The target is the anaerobic benzoate catabolism transcriptional regulator from Phaeobacter italicus.

Target sequence: MPHEIDIYVGTMIRQTRRLRGMSQKQLANEIGIKFQQVQKYEAGANRVSASRLWQIANVLEMPLVELFPAANGPETGPTELSPAETRLLLAYRGCDSAGQNAINRVVEGVNALLPALAE

Starting minibinder sequence: SEAEKLRKVERLANLVIEGLKVLQAKPTKNNIKLAASLIVIILSKGAKKYAERLVRLLKPHLSPQVRAELIAELREDPKNADYVRILQ

Predicted starting complex, target first:
Amino acid sequence: MPHEIDIYVGTMIRQTRRLRGMSQKQLANEIGIKFQQVQKYEAGANRVSASRLWQIANVLEMPLVELFPAANGPETGPTELSPAETRLLLAYRGCDSAGQNAINRVVEGVNALLPALAE
Amino acid sequence: SEAEKLRKVERLANLVIEGLKVLQAKPTKNNIKLAASLIVIILSKGAKKYAERLVRLLKPHLSPQVRAELIAELREDPKNADYVRILQ
Repeated sequence: MPHEIDIYVGTMIRQTRRLRGMSQKQLANEIGIKFQQVQKYEAGANRVSASRLWQIANVLEMPLVELFPAANGPETGPTELSPAETRLLLAYRGCDSAGQNAINRVVEGVNALLPALAE
Repeated sequence: SEAEKLRKVERLANLVIEGLKVLQAKPTKNNIKLAASLIVIILSKGAKKYAERLVRLLKPHLSPQVRAELIAELREDPKNADYVRILQ
């Protein structure tokens, strides 16, 4: 049976890999394993050794501790971004300050207006 | 009231249009994607009636590049078919 922590770790690997724009094959190549092993890690089907986690965190440019839930254990799984949210974030990071400022102003207005329109 | 919600849709549209002007003035790949993805997210959060009205209000202000990208992103989810039809 997959341990809940292994599932959490796998989800964090998958989410962070996608945010970096990496395929599973690219991650596997970076750490010297087959892509099927990455698939199993991300599904929580295989336990990931500490040394492998260190390699993965380095490749994904994230602190190792962020692969794990808070010290009191997972109360919920990590929240995954939707495809549109992922595209928005990556495009935002790639824009100059004028584009970013334009979006920030729209988001402020959306937060003020949109709740009334969702009901 | 319905009238009040429709005025809010118009205010939201005007805010988005102002952002579009900035992004479309420099139509880099990132600015085109940013504009399209923002609109997709806004449409996903509103009730369908108001989202359709928003699409109609935005359509005349979309550059060809942003409209094409928006349609492509909307087609990823069949629930967006009516928005795609309005944009075409």

None of these binders was made or assayed; their structures and binding outcomes are all computed predictions.

Q: What happens with serine in place of Asn30, in the binder's second helix?

A: Predicted affinity is about the same. Asn30 rests against the target's Gly94 and hydrogen-bonds to its backbone. The shorter serine keeps the contact but loses the bond, while binder Lys5 gains a salt bridge to target Glu119. The hydrogen bond appears dispensable, and the starting design remains the template, the design on which each new change is made.

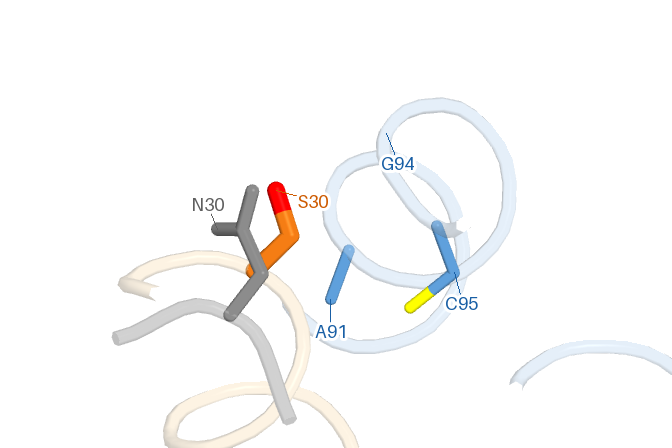
Serine (orange) in place of binder Asn30 (gray), with target Ala91, Gly94 and Cys95 in blue. Dashes in these pictures mark polar contacts in a single prediction; the discussion ignores those that don't recur across predictions.

Q: How does the design fare with tyrosine in place of Leu15, in its first helix?

A: It is expected to be a stronger binder. Leucine lies over the target's Gly109, and tyrosine covers that residue while also reaching Leu113. Glycine leaves a shallow spot on a helix, which a broad ring probably covers more fully. Tyr15 joins the template.

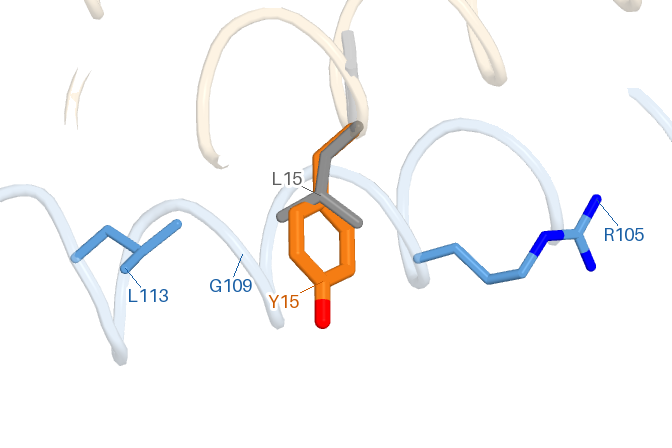
Tyrosine in place of binder Leu15, with target Arg105, Gly109 and Leu113.

Q: What about tyrosine in place of Leu34, in the binder's second helix?

A: Predicted affinity is far lower. Leu34 nestles among the target's Leu88, Ala91, Tyr92, Cys95 and Ile103. The tyrosine variant cannot be placed reliably on the target, so its contacts are unknown, but a rigid ring may be too large for this enclosed spot. The template keeps leucine.

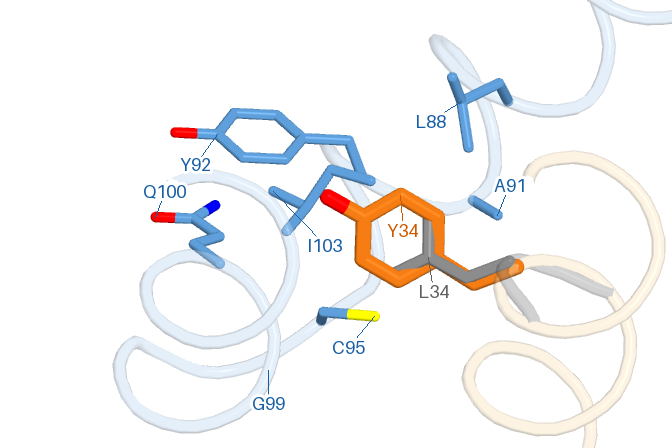
Tyrosine in place of binder Leu34, with target Leu88, Ala91, Tyr92, Cys95 and Ile103.

Q: What is the effect of isoleucine in place of Leu12, in the binder's first helix?

A: Expected binding hardly moves. Both side chains meet the target's Val110 and Leu113, and isoleucine adds Leu114. Elsewhere, binder Leu23 picks up target Ile103. Two nonpolar residues of equal size seem to serve this greasy patch equally well, so Leu12 stays.

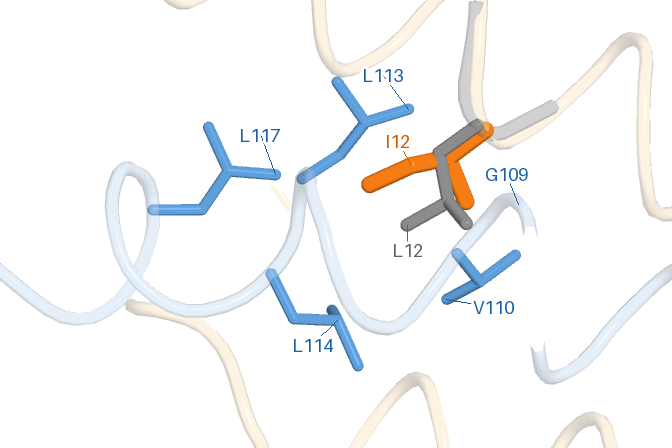
Isoleucine in place of binder Leu12, with target Val110, Leu113 and Leu114.

Q: Near the start of the same helix, what does tyrosine in place of Lys5 do?

A: This variant is expected to be a weaker binder and is set aside. Either residue lies against the target's Leu117. Binder Lys8 shifts from target Leu113 to Leu117, which binder Leu12 now also touches. The contacts give no clear cause, though losing a positive charge near the target's Glu119 may matter.

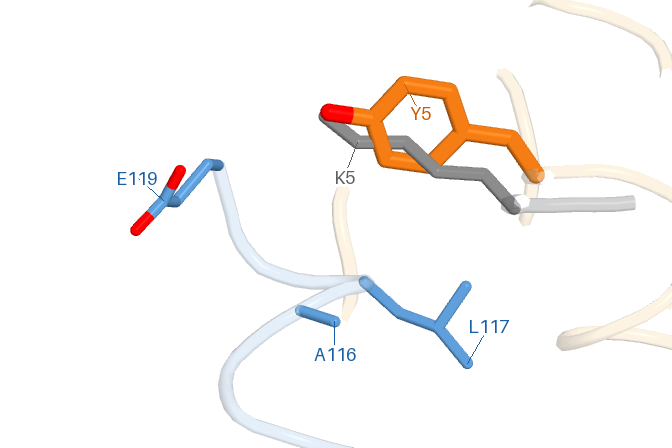
Tyrosine in place of binder Lys5, with target Ala116, Leu117 and Glu119.

Q: How does histidine in place of Ile41, in the binder's second helix, compare?

A: It has lower predicted affinity. Isoleucine spans the target's Ala84, Glu85 and Leu88, whereas histidine keeps only Leu88. Binder Leu34, Ser37 and Val40 also lose touch with target Leu88, Arg87 and Ala84, respectively, although binder Lys5 gains a salt bridge to target Glu119. A flat, polar ring probably seats this helix less snugly, and Ile41 is retained.

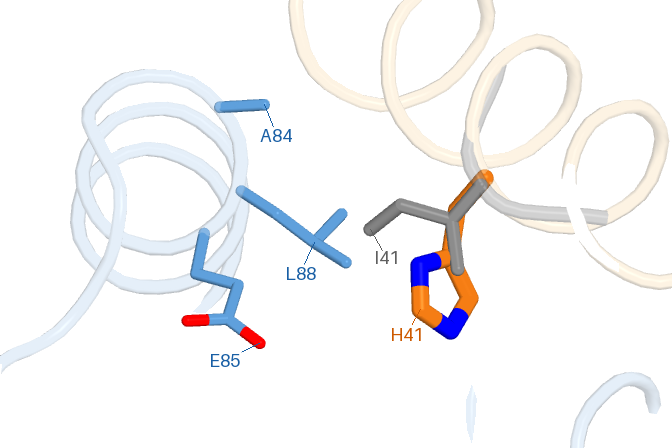
Histidine in place of binder Ile41, with target Ala84, Glu85 and Leu88.

Q: What follows from glutamate in place of the binder's Tyr15?

A: A weaker binder is expected. The ring's contacts with target Gly109 and Leu113 give way to glancing ones with Arg105, Val106 and Gly109. No salt bridge to that arginine appears, and a new contact between binder Leu23 and target Ile103 does not make up the loss. With tyrosine ahead of both leucine and glutamate, the site seems to reward broad nonpolar coverage. Tyr15 stays.

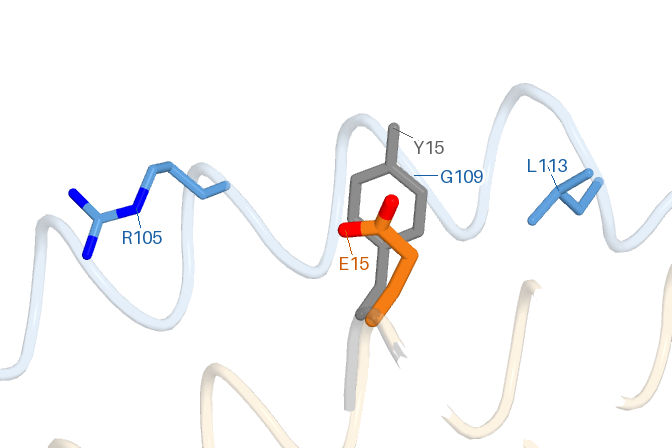
Glutamate in place of binder Tyr15, with target Arg105, Gly109 and Leu113.

Q: And glutamine in place of Arg11, one turn earlier in the binder's first helix?

A: Predicted affinity is essentially unchanged. Both residues lean on the target's Leu113, presumably through the carbon stretch of their side chains, so the positive charge seems to add little. The template keeps Arg11.

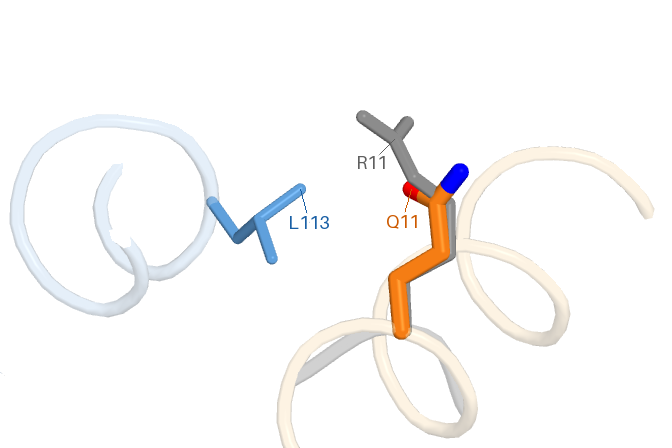
Glutamine in place of binder Arg11, with target Leu113.

Q: What does methionine in place of Ala47 do, in the loop after the binder's second helix?

A: The variant is expected to bind about as well as the template. Ala47 shares a hydrogen bond with the target's Leu117, main chain to main chain. Methionine loses it but lies against target Leu114 and Leu117. This looks like an even trade, and the change is not carried forward.

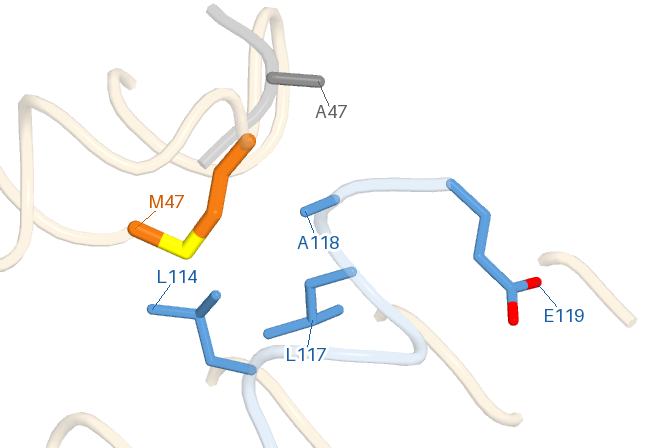
Methionine in place of binder Ala47, with target Leu114, Leu117, Ala118 and Glu119.

Q: How does lysine in place of Val22 fare, late in the binder's first helix?

A: There is little difference in predicted affinity. Lysine preserves valine's contact with target Ala102, while binder Leu23 and Leu38 gain contacts with target Ala102 and Leu88, respectively. The position may be open enough for the charged tip to remain in water. Val22 is kept.

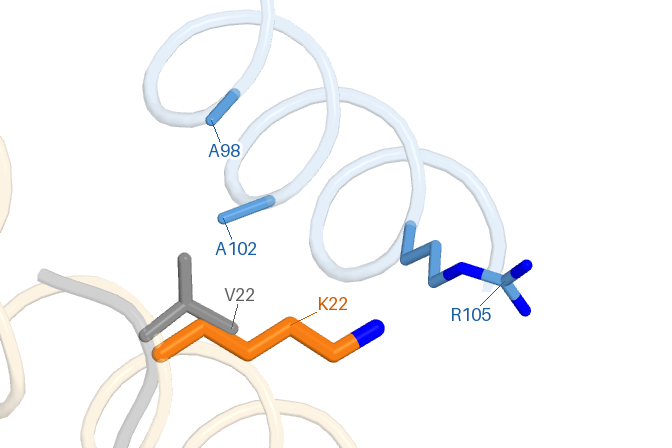
Lysine in place of binder Val22, with target Ala98, Ala102 and Arg105.

Q: What comes of threonine in place of Ile42, in the binder's second helix?

A: Predicted affinity is lower. Isoleucine sits against the target's Val110, but threonine only grazes Val110 and Leu114. Binder Leu23 gains target Ile103 without offsetting this. A shorter side chain bearing a hydroxyl probably leaves the hydrophobic surface poorly covered, so Ile42 remains.

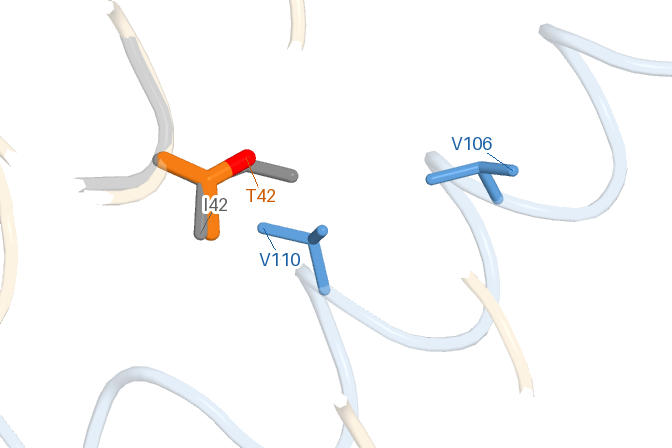
Threonine in place of binder Ile42, with target Val106 and Val110.

Q: Back in the binder's loop, what about leucine in place of Ala47?

A: Expected binding strength is much the same. Like methionine, leucine exchanges the backbone hydrogen bond to target Leu117 for contacts with Leu114 and Leu117. Binder Lys8 gains target Leu117 and binder Leu23 gains target Ala102, while binder Leu12 loses target Leu113. Extra nonpolar bulk again seems to bring no net benefit, and Ala47 stays.

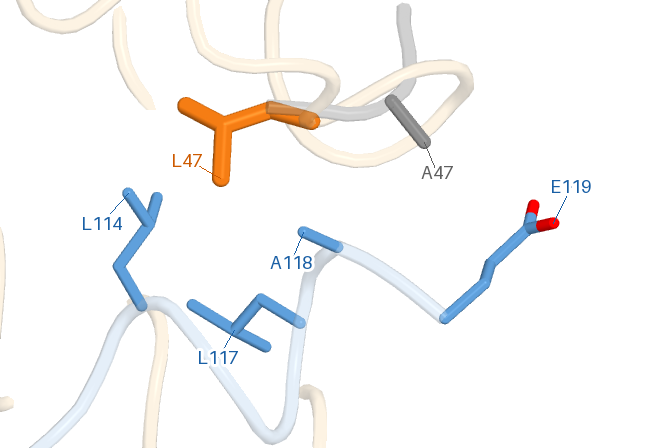
Leucine in place of binder Ala47, with target Leu114, Leu117, Ala118 and Glu119.

Q: What happens with tryptophan in place of Leu23, near the end of the binder's first helix?

A: Predicted affinity is far higher. In the template, leucine touches only the target's Gly99. Tryptophan spreads across Gly99, Ala102 and Ile103 and hydrogen-bonds to the Gly99 backbone. Binder Tyr15 also gains target Arg105, while binder Leu34 loses target Ala91.

The target's small glycine and alanine likely leave room for the wide indole ring, and expose a backbone carbonyl to its NH group. This trial cannot separate the value of the bond from that of the added surface. Trp23 enters the template.

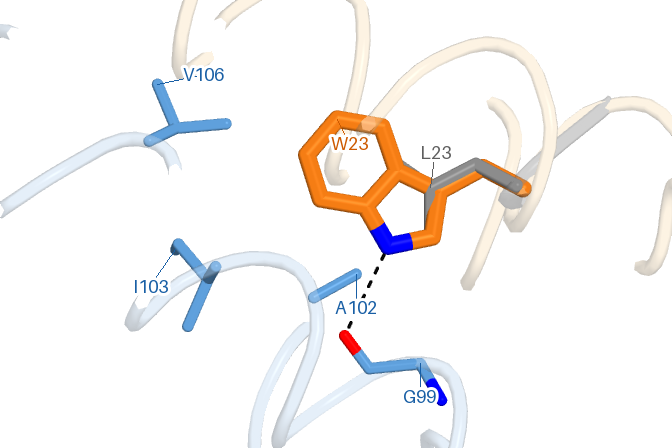
Tryptophan in place of binder Leu23, with target Gly99, Ala102, Ile103 and Val106.

Q: How does this template respond to alanine in place of Leu34?

A: The result is expected to be a stronger binder. Leucine touches the target's Leu88, Tyr92, Cys95 and Ile103, and alanine retains only Ile103. Binder Tyr15 loses target Arg105, and binder Trp23 no longer presses on target Gly99, though its hydrogen bond persists.

Lost contacts do not explain a gain. One possibility is that leucine crowds the site, especially with Trp23 also against target Ile103, and that alanine lets the helices settle. Ala34 is carried forward.

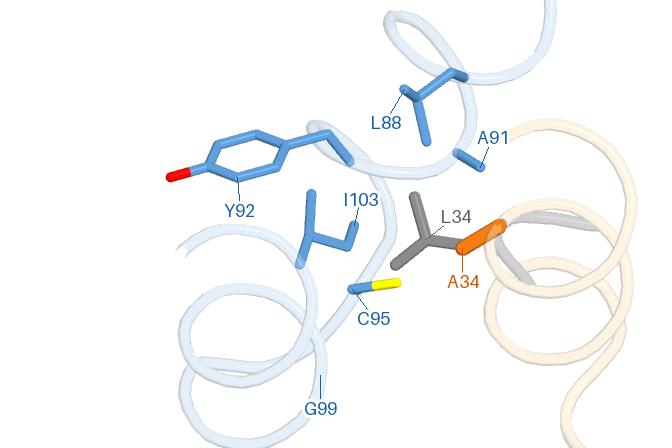
Alanine in place of binder Leu34, with target Leu88, Tyr92, Cys95 and Ile103.

Q: Next door in the binder's second helix, what does valine in place of Lys33 do?

A: It leaves predicted affinity about level. Lysine only brushes the target's Ala91, whereas valine meets both Arg87 and Ala91, and binder Ser37 gains target Ala84. These contacts may be too peripheral to contribute much. The template keeps Lys33.

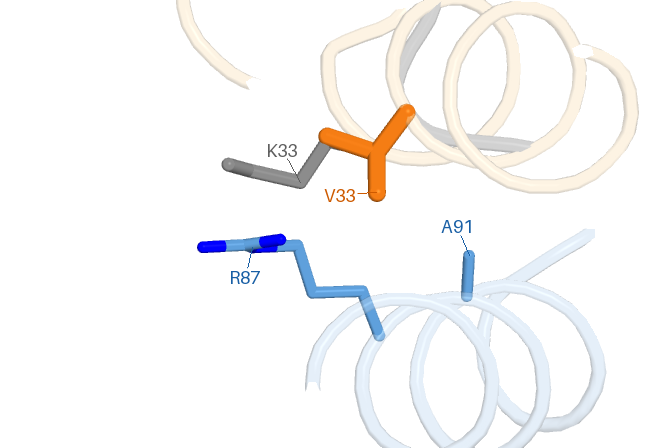
Valine in place of binder Lys33, with target Arg87 and Ala91.

Q: What is the effect of methionine in place of Gly46, just after the binder's second helix?

A: Neither a stronger nor a weaker binder is expected. Glycine skims the target's Leu114, Leu117 and Ala118. Methionine makes fuller contact with Leu114 and Leu117, and binder Lys8 also reaches target Leu117. The cost of ordering a flexible side chain in a loop may cancel the added packing. Gly46 remains.

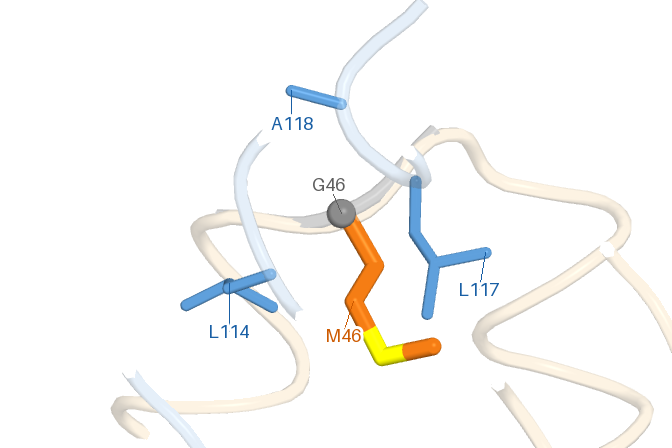
Methionine in place of binder Gly46, with target Leu114, Leu117 and Ala118.

Q: What about methionine in place of the binder's Ala34?

A: This is expected to be a far weaker binder. Alanine touches only target Ile103, while methionine adds Leu88, Ala91, Tyr92 and Cys95. Alanine has now outdone leucine and methionine, and tyrosine did far worse than leucine. Together these results suggest a tight space, where touching more residues can signal crowding. Ala34 stays.

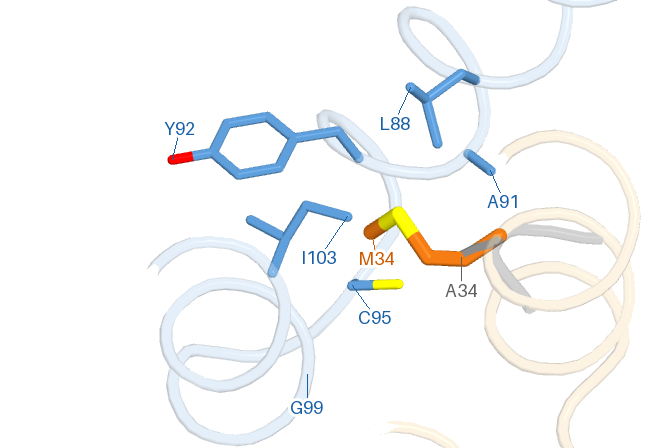
Methionine in place of binder Ala34, with target Leu88, Ala91, Tyr92, Cys95 and Ile103.

Q: How does threonine in place of the binder's Leu12 compare?

A: Predicted affinity holds roughly steady. Threonine keeps the contact with target Val110 and gives up Leu113. Binder Tyr15 gains target Val110, perhaps compensating, while binder Leu38 loses target Ile103. A smaller, somewhat polar residue appears tolerable here, but the template retains Leu12.

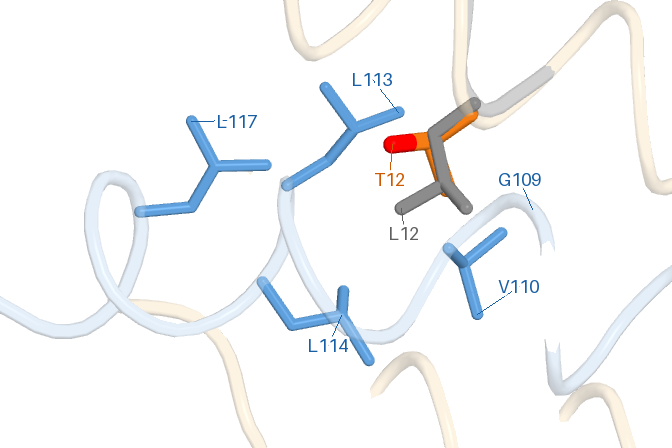
Threonine in place of binder Leu12, with target Gly109, Val110 and Leu113.

Q: What does tyrosine in place of the binder's Leu12 do?

A: It gives far lower predicted affinity and is not kept. Tyrosine extends leucine's contacts with target Val110 and Leu113 to Leu114 and Leu117, and hydrogen-bonds to the backbones of Leu113 and Leu114. Those contacts alone do not account for the drop. Since isoleucine and threonine are tolerated, size is the likely problem, with the ring perhaps wedging between the helices.

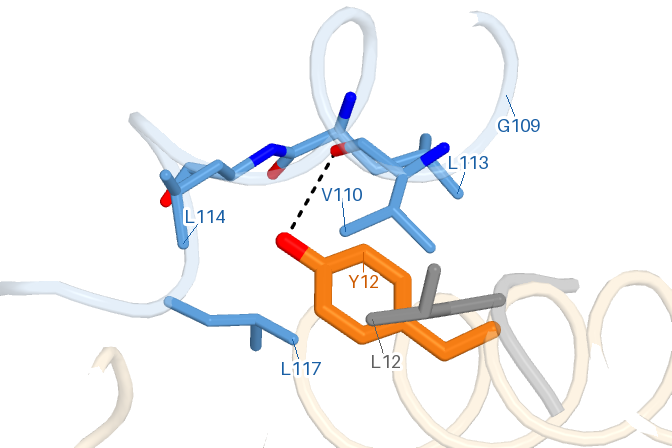
Tyrosine in place of binder Leu12, with target Val110, Leu113, Leu114 and Leu117.

The best design overall carries tyrosine in place of Leu15, tryptophan in place of Leu23 and alanine in place of Leu34. Its predicted affinity is far higher than that of the start, and its interface is modelled with confidence.

Final sequence: SEAEKLRKVERLANYVIEGLKVWQAKPTKNNIKAAASLIVIILSKGAKKYAERLVRLLKPHLSPQVRAELIAELREDPKNADYVRILQ

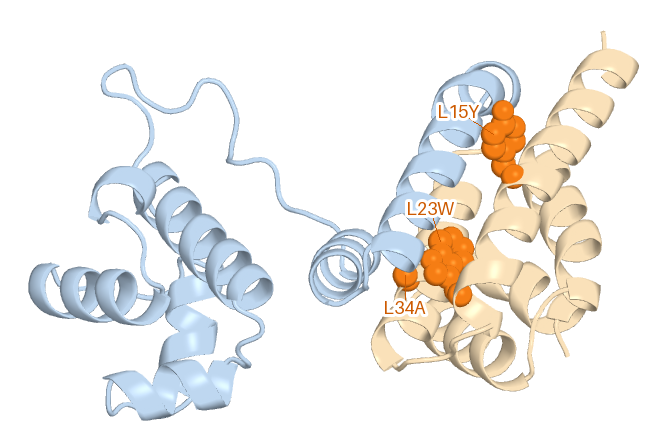
The whole final complex, with the target in pale blue, the binder in pale orange, and binder Tyr15, Trp23 and Ala34 as orange spheres.

The predictions favor a largely nonpolar binder face whose side chains match the space available along the target's helices. Aromatic rings suit two glycine sites: binder Tyr15 covers target Gly109 and Leu113, and binder Trp23 lies on target Ala102 and Ile103 while bonding to the Gly99 backbone. Binder position 34 does best with a small alanine. Isoleucine is preferred over the polar alternatives tried at binder positions 41 and 42, facing target Leu88 and Val110, and position 12 accepts side chains of modest size.

Around that core, binder Lys5 is favored over tyrosine and pairs with target Glu119. The model also has salt bridges from binder Lys26 to target Asp96 and from binder Glu73 and Glu76 to target Arg87, though no trial tests their worth. The changes tried at binder positions 11, 22, 30, 33, 46 and 47 make little predicted difference. The predictions argue against bulk at binder position 34, a large ring at 12, glutamate at 15, and polar replacements at 41 and 42.